# Tuning an antibody against ribosomal protein bL27

A phenylalanine sits on a strand of this binding site, offering an aromatic ring among small glycines and charged lysines. It belongs to the target, large ribosomal subunit protein bL27 from *Phytoplasma australiense*. Every structure and binding change described here is computed by a model, not measured.

Target sequence: ASKKGAGSTRNGRDSHSKRLGAKLSDGQIAKAGSIIYRQRGTKIYPGFNVGLGGDDTLFAKISGIIKYESKRGNRKKVSVYPQ

Starting antibody Fv: VH: EVQLVESGGGLVQPGGSLRLSCAASGFTFSKYWMNWVRQAPGKGLEWVGEIEKGKYDPTTHYAESVKGRFTISRDDSKNSLYLQMNSLKTEDTAVYYCARMEMKLEDDRYHLHGLDPWGQGTTVTVSS VL: DIVMTQTPLSLSVTPGQPASISCKSSQSFDPDDGPQNFNWVLQKPGQSPQRLIYEASKRASGVPDRFSGSGSGTDFTLKISRVEAEDVGVYYCMQLMGLSTFGQGTKLEIK

In silico complex, binder last:
């Protein structure tokens, strides 16, 4: 279904929705190097075995299970744990 | 003309402290991970630690041999990387290099391409 | 820690002859990740280290094509097809899978 029109078309939606936000969810298995979360700025911080790319994209440094966690203060982080 | 220049090396007694600096130019420093690598006289290269990008609380990792004694920090407004060395031991005697971690996004995956460039090094001597 | 073990530790080569250096990792590189997390680094006498090979087999900018890297899993090899005098120095393998570590180094000398 489309969010934007009277009809049920999907024009343009996939292009916009792929730019920011979670690409892999809590509990999913990531492969090393895989993109976990795309962001502008550091809304979510890299935790255990997660790296922060030059464009603030979070990626898995190892293969493993993704876990979103609270960081000190009001901040959040995402980690990858080996199976 | 990407450049890294280390400074702050010198002679220090065991148990002392020393702070190394690495001045970066020719690239957008704030977007890159940075590393410290050392080389004891006549010995091979030893990775000391890394600091990822981040404005407030960048992630750091350390070799076991220096964990708890060394602290890596960065000041992106000054394009500078730092290594604070506390509780120095004679085995910390080495040339200390800073180096930039090159990364590239390929096929929807991040690849670590390794350290490029390296600075010229600064010498730390820990001796009674 | 992931241990990188180089052999030989020293190599004396007649100019124009080939050279080969092996590096073994205590932990296997994941085949699905490819060899992107493995480097060769060269330190020429009196100089800072420089990247030679990245992703196990790709030459860094300015590196002559007589240098080639190969390997997978735990075993990696650097080959020089025809050694030249400028190739003298110490060659290190380096892993980037976990907390980075180097091999012990292989000193290449001209015989």
């Amino acid at each position: 279904a489309s969010k934007k029109g009277a009809g049920s078309t999907r024009n343009g939606r996939d292009s916009h929705s792929k730019r920011l936000g979670a690409k892999l969810s809590d509990g999913q298995i990531a492969k090393a190097g895989s993109i976990i979360y795309r962001q502008r700025g550091t809304k979510i911080y890299p935790g255990f075995n997660v790296g922060l790319g030059g464009d603030d994209t979070l990626f898995a440094k190892i293969s493993g299970i993704i876990k979103y966690e609270s960081k000190r203060g009001n901040r959040k982080k995402v980690s990858v744990y080996p199976q | 003309e990407v450049q890294l220049v280390e400074s702050g090396g010198g002679l220090v007694q065991p148990g002392g402290s020393l702070r190394l600096s690495c001045a970066a130019s020719g690239f957008t420093f704030s977007k890159y991970w940075m590393n410290w690598v050392r080389q004891a006289p006549g010995k091979g290269l030893e990775w000391v630690g890394e600091i990822e990008k981040g404005k407030y609380d960048p992630t750091t990792h350390y070799a076991e041999s220096v964990k708890g004694r060394f602290t890596i920090s960065r000041d992106d407004s000054k394009n500078s990387l730092y290594l604070q060395m506390n509780s120095l031991k004679t085995e910390d005697t080495a040339v200390y290099y800073c180096a930039r971690m090159e990364m590239k996004l390929e096929d929807d995956r991040y690849h670590l391409h390794g350290l490029d460039p390296w600075g010229q090094g600064t010498t730390v001597t820990v001796s009674s | 820690d992931i241990v990188m073990t180089q052999t030989p530790l020293s190599l004396s080569v007649t100019p124009g002859q080939p050279a080969s250096i092996s590096c073994k990792s205590s932990q296997s590189f994941d085949p699905d990740d490819g060899p992107q997390n493995f480097n060769w680094v060269l330190q020429k006498p009196g100089q800072s280290p420089q990247r030679l090979i990245y992703e196990a087999s790709k030459r860094a900018s300015g590196v002559p094509d007589r240098f080639s890297g190969s390997g997978s899993g735990t075993d990696f090899t650097l080959k020089i097809s025809r050694v030249e005098a400028e190739d003298v120095g110490v060659y290190y393998c380096m892993q980037l899978m976990g907390l980075s570590t180097f091999g012990q180094g292989t000193k290449l000398e001209i015989k």

Antibody residues carry H: (heavy chain) or L: (light chain), and target residues have no prefix. Numbering is sequential along each chain. Each set of swaps is made on the working design, the best so far.

## Design 1: H:K31N/H:K53S

With H:K31N/H:K53S, predicted affinity falls. In CDR-H2, H:K53 lies against L52 and G54 and forms a salt bridge with D56. Serine hydrogen-bonds to the nearby backbone but gives up the packing and the charge pair, which may outweigh the closer fit of H:N31 against G54. The starting antibody remains the working design.

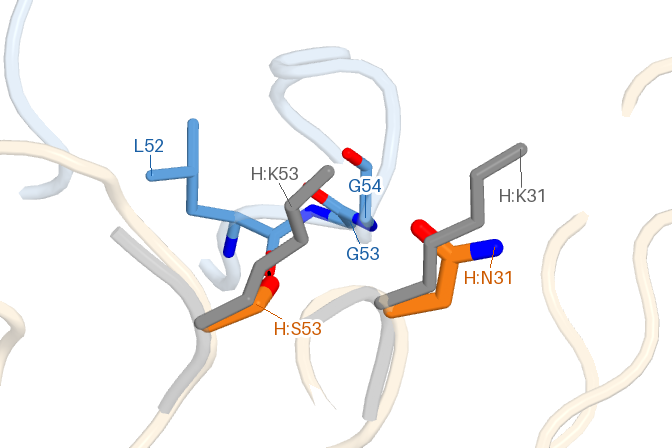
H:K31N/H:K53S near L52, G53 and G54, with the old binder overlaid on the new pose: old side chains gray, new ones orange, target residues blue. Each close-up shows one of several predicted models, with close polar atoms joined by dashes; only those that persist from model to model count as bonds in the text.

## Design 2: H:M103I/L:P35V

The modelled interaction gets stronger with H:M103I/L:P35V. Isoleucine keeps methionine's contact with F59, while L:V35 brushes A32, where proline had no steady partner. Elsewhere in CDR-H3, H:L112 meets F59 and H:Y110 meets I35. A stiffer, branched side chain may organize this hydrophobic patch, though neither swap is tested alone. Both carry forward.

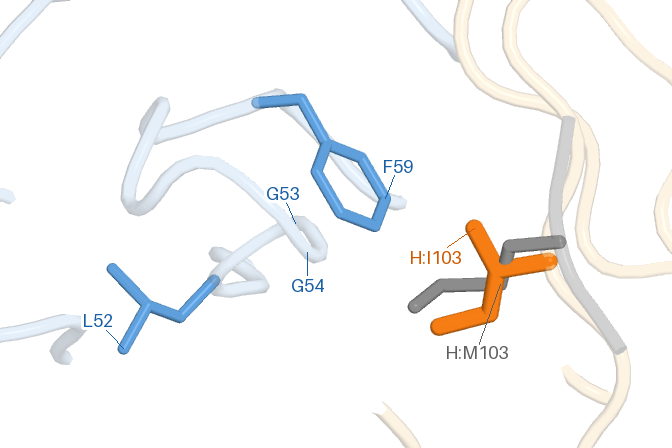
H:M103I beside F59 and L52 to G54.

## Design 3: H:K53Y/H:R109T

H:K53Y/H:R109T lowers predicted affinity. Tyrosine reaches L52 but cannot replace the salt bridge to D56, and threonine loses arginine's hydrogen bond to the A32 backbone. The pose shifts, and H:W33 and H:E52 release the L52 backbone, a plausible further cost. Neither swap stays.

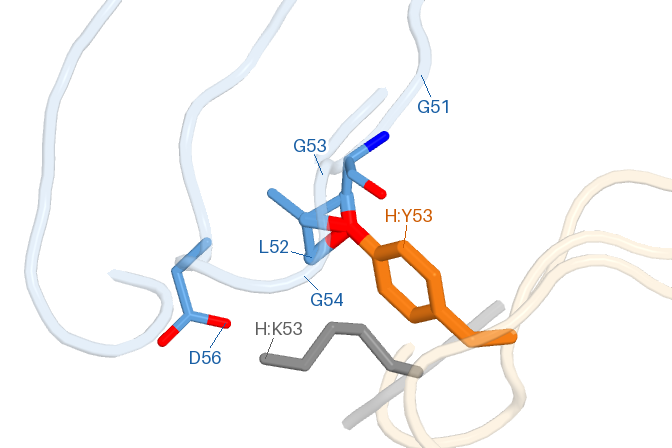
H:K53Y with G51 to G54 and D56.

## Design 4: H:K53N/H:R109L/L:G34M

Predicted affinity holds about level with H:K53N/H:R109L/L:G34M. The same links to D56 and A32 disappear, and L:M34 finds no steady partner. In the shifted pose, however, H:N53 bonds to the G53 backbone and H:K31 to that of G54, perhaps compensating. The working design is unchanged.

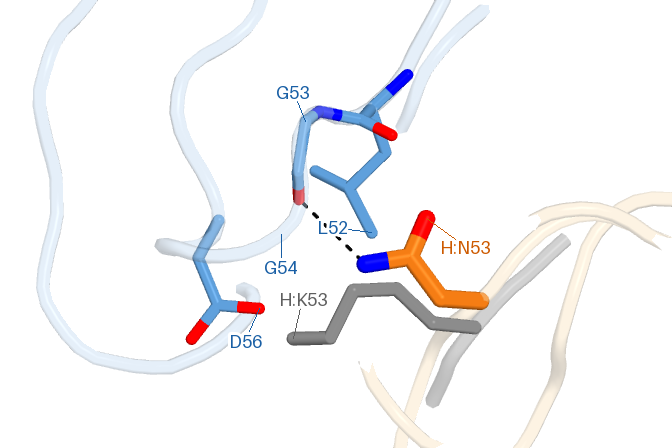
H:K53N alongside L52 to G54 and D56.

## Design 5: H:D57G/H:L112F/L:L99I

H:D57G/H:L112F/L:L99I makes little difference to the modelled interaction. Glycine removes a salt bridge to R75, phenylalanine keeps leucine's contact with F59 but not K61, and L:I99 stays off the target. As the pose moves, H:Y56 settles against Y45, so gains may offset losses. These swaps are dropped.

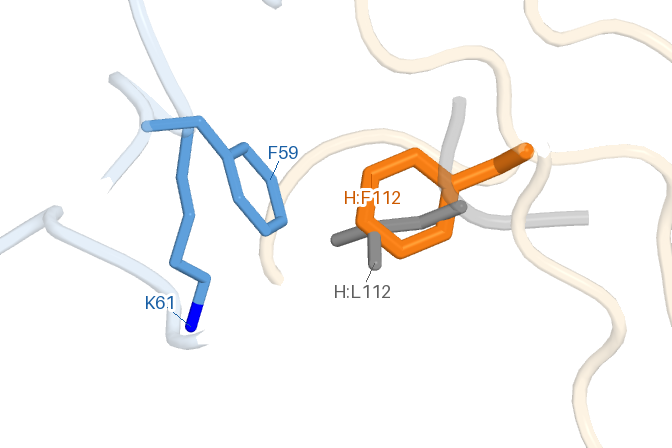
H:L112F next to F59 and K61.

## Design 6: H:W33Y/H:K53S

After H:W33Y/H:K53S, the modelled interaction is weaker. The broad tryptophan ring in CDR-H1 covers G51, L52, F59 and K61, whereas tyrosine holds only L52. Serine merely grazes L52 and leaves D56 unpaired. Reduced coverage is a possible cause, and the pair is set aside.

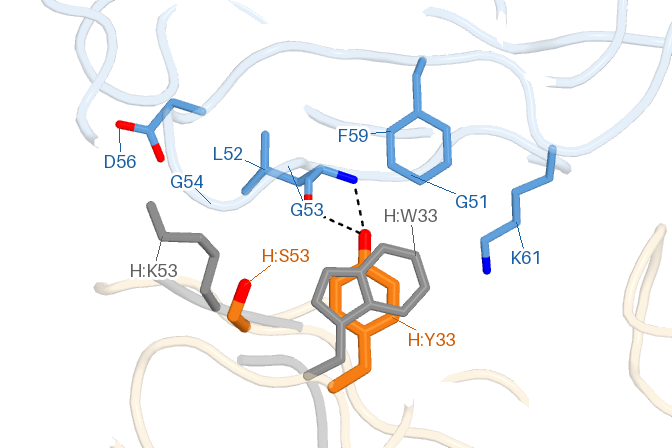
H:W33Y/H:K53S facing L52, D56, F59 and K61.

## Design 7: L:D30N/L:V35P

L:D30N/L:V35P leaves predicted affinity about where it was. Asparagine bonds to S63 just as aspartate does, so that contact seems not to need a charge. The restored proline rests against A32, hinting that valine is not essential. The working design keeps L:D30 and L:V35.

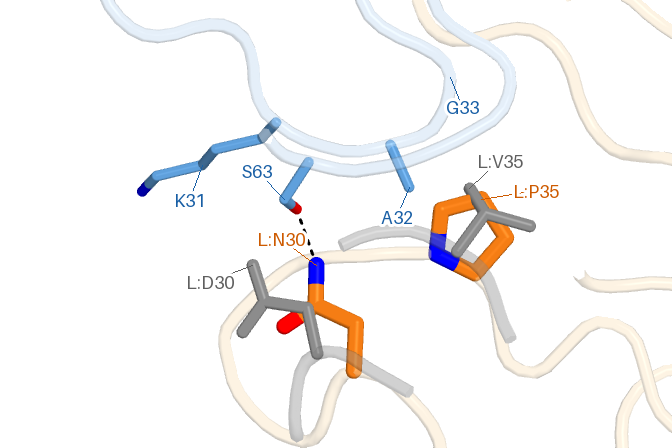
L:D30N/L:V35P around K31, A32, G33 and S63.

## Design 8: L:D33Y/L:V35Y

Predicted affinity drops with L:D33Y/L:V35Y. L:Y33 trades a faint contact with K31 for packing against A32 and G33, but L:Y35 loses touch with A32, and H:E52 loses its bond to the L52 backbone. CDR-L1 may accommodate the pair of bulky rings poorly. Both are discarded.

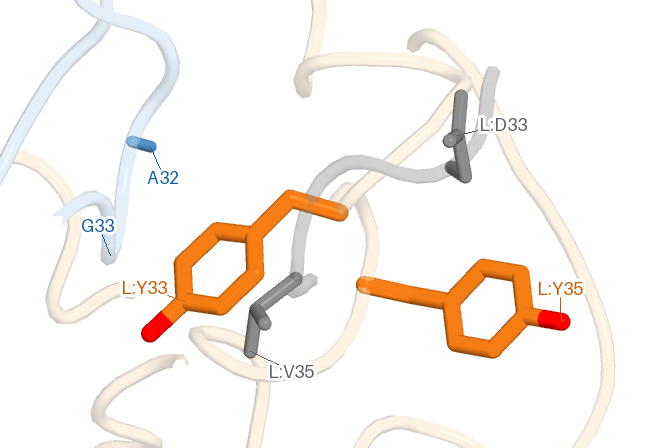
L:D33Y/L:V35Y near A32 and G33, with the old binder overlaid on the new pose.

## Design 9: H:W33N/L:G98S

With H:W33N/L:G98S, the modelled interaction is about as strong as before. Asparagine surrenders nearly all of tryptophan's contacts, and the H:E50 salt bridge to K61 goes too. Meanwhile L:S98 gains a hydrogen bond to N49 and L:D33 engages A32, so the light chain may be making up the loss. The working design stands.

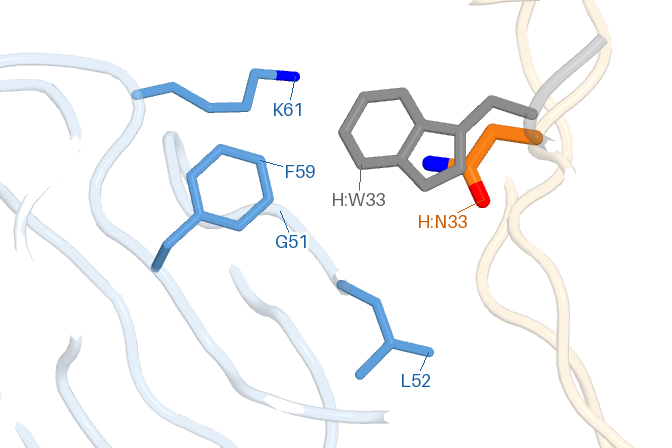
H:W33N with G51, L52, F59 and K61.

## Design 10: H:W33Y/H:K53S/L:M97S

Predicted affinity rises with H:W33Y/H:K53S/L:M97S. The heavy-chain swaps shed packing much as in design 6, and comparing the two designs isolates L:M97S as the helpful change in this setting. In CDR-L3, methionine leans on I62, while serine only skims N49, K61 and I62. Those contacts do not explain the gain, though a smaller residue might let the loop seat better. All three swaps carry forward.

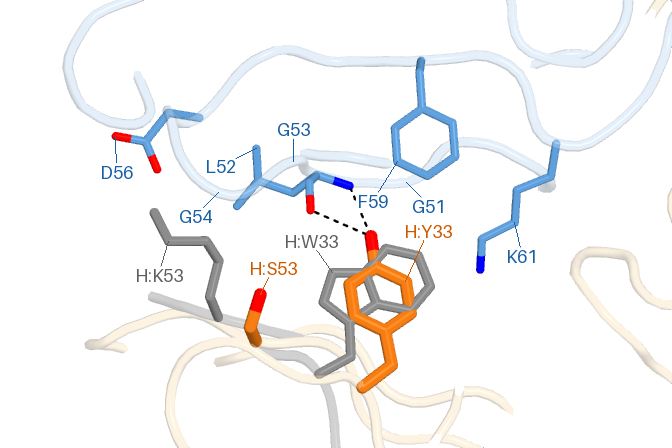
H:W33Y/H:K53S beside L52, D56, F59 and K61.

## Design 11: H:Y33M/H:E50K/H:Y110T

H:Y33M/H:E50K/H:Y110T sends predicted affinity sharply down, and the antibody can no longer be placed reliably. Beforehand, H:Y33 bonds to the L52 backbone, H:E50 pairs with K61, and H:Y110 lies across I35, G53, T57 and F59. Lysine could repel K61, and threonine is probably too small to replace the ring, but the blame cannot be divided. None is kept.

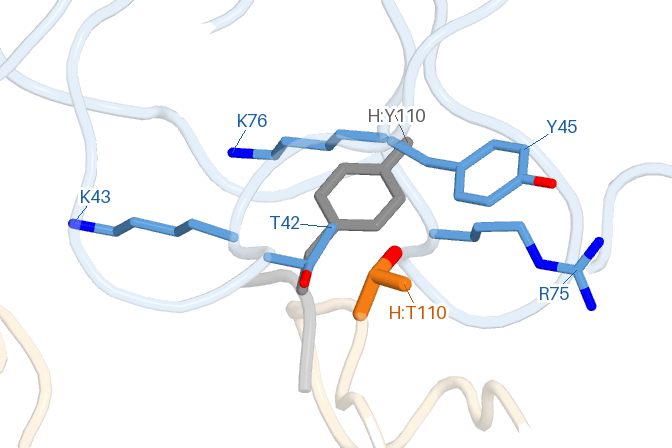
H:Y110T with T42, K43, Y45, R75 and K76, the old binder overlaid on the new pose.

## Design 12: H:Y56D/L:G98S

H:Y56D/L:G98S strengthens the modelled interaction. L:G98 bonds to N49 through its own backbone. Serine keeps that link, nestles against F48 and N49, and adds hydrogen bonds to K61 and the N49 backbone. H:D56 only grazes Y45, where tyrosine had no steady contact. The small hydroxyl side chain looks the likelier contributor, although it is not isolated. Both swaps join the working design.

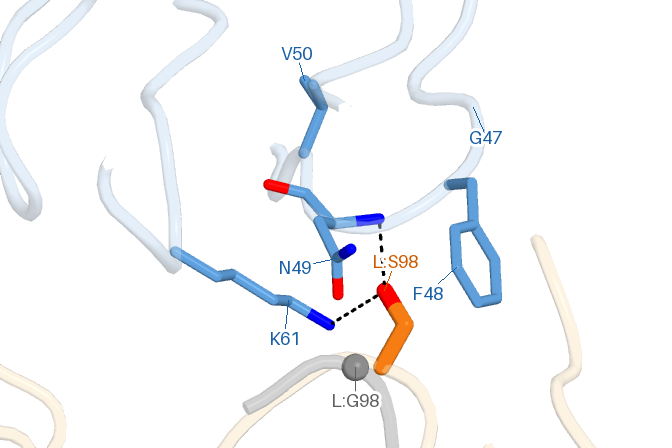
L:G98S among G47 to V50 and K61.

## Design 13: L:N37Q/L:A56L

The modelled interaction becomes far weaker with L:N37Q/L:A56L. Glutamine preserves the bond to the K61 backbone, and L:L56, like alanine, has no steady target contact, so local contacts explain little. Added bulk may drive the accompanying shift in pose, in which H:D57 loses its salt bridges to K71 and R75. The pair is rejected.

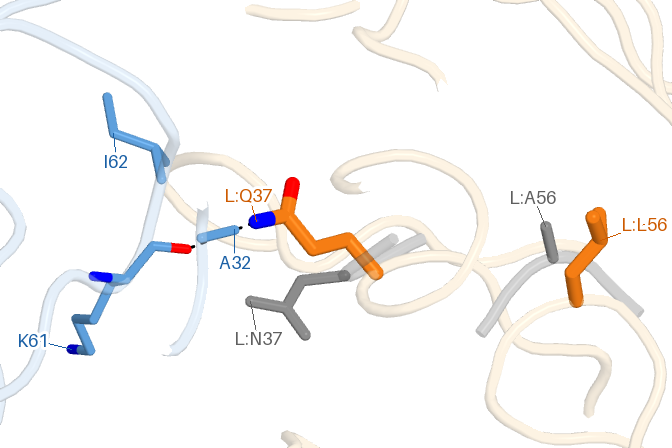
L:N37Q/L:A56L with A32, K61 and I62.

## Design 14: H:Y33W/H:E52Q

Predicted affinity rises slightly with H:Y33W/H:E52Q. Tryptophan again spans G51, L52, F59 and K61. Glutamine exchanges a salt bridge to K61 for contact with P46 and hydrogen bonds to the V50 and L52 backbone, while H:E50 still pairs with K61. An amide both donates and accepts hydrogen bonds, which may suit this strand. Both swaps are kept.

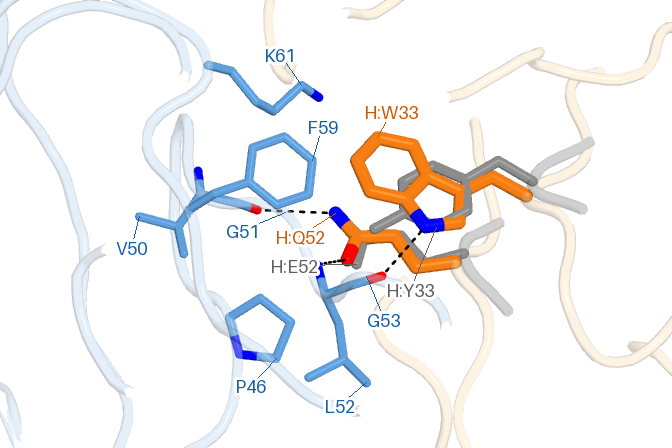
H:Y33W/H:E52Q against P46, V50, L52, F59 and K61.

## What this target wants from a binder

Design 14 is the best overall, with predicted affinity far above the start. Its net swaps are H:E52Q/H:K53S/H:Y56D/H:M103I/L:P35V/L:M97S/L:G98S.

Final sequence: VH: EVQLVESGGGLVQPGGSLRLSCAASGFTFSKYWMNWVRQAPGKGLEWVGEIQSGKDDPTTHYAESVKGRFTISRDDSKNSLYLQMNSLKTEDTAVYYCARMEIKLEDDRYHLHGLDPWGQGTTVTVSS VL: DIVMTQTPLSLSVTPGQPASISCKSSQSFDPDDGVQNFNWVLQKPGQSPQRLIYEASKRASGVPDRFSGSGSGTDFTLKISRVEAEDVGVYYCMQLSSLSTFGQGTKLEIK

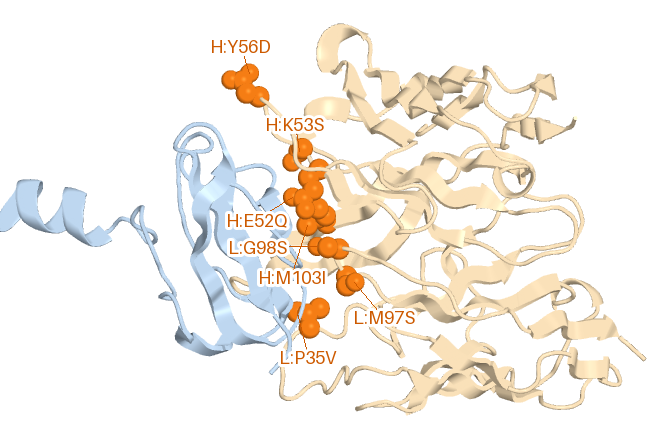
The final complex, with the target pale blue, the binder pale orange and side chains that differ from the start as orange spheres.

The predictions favor aromatic and hydrophobic cover around F59, supplied by H:W33, H:Y110 and H:L112, although the tryptophan is replaceable in some combinations. Around that patch they favor hydrogen bonds to the target's backbone: H:Q52 and H:S53 at L52, H:Y110 at G33, CDR-L1 at A32, and L:N37 at K61. Acidic side chains meet the basic ones, with H:E50 at K61, H:D108 at K18, and H:D57 at K71, R72 and R75. In CDR-L3, the small, polar L:S97 and L:S98 suit the surface near N49 and K61.

The predictions disfavor paired tyrosines in CDR-L1, added bulk at L:N37 and L:A56 together, and reversing the charge of H:E50 while stripping out aromatic rings. Each warning comes from combined swaps, and context matters: H:W33Y/H:K53S lowers predicted affinity as a pair, yet raises it when L:M97S comes too.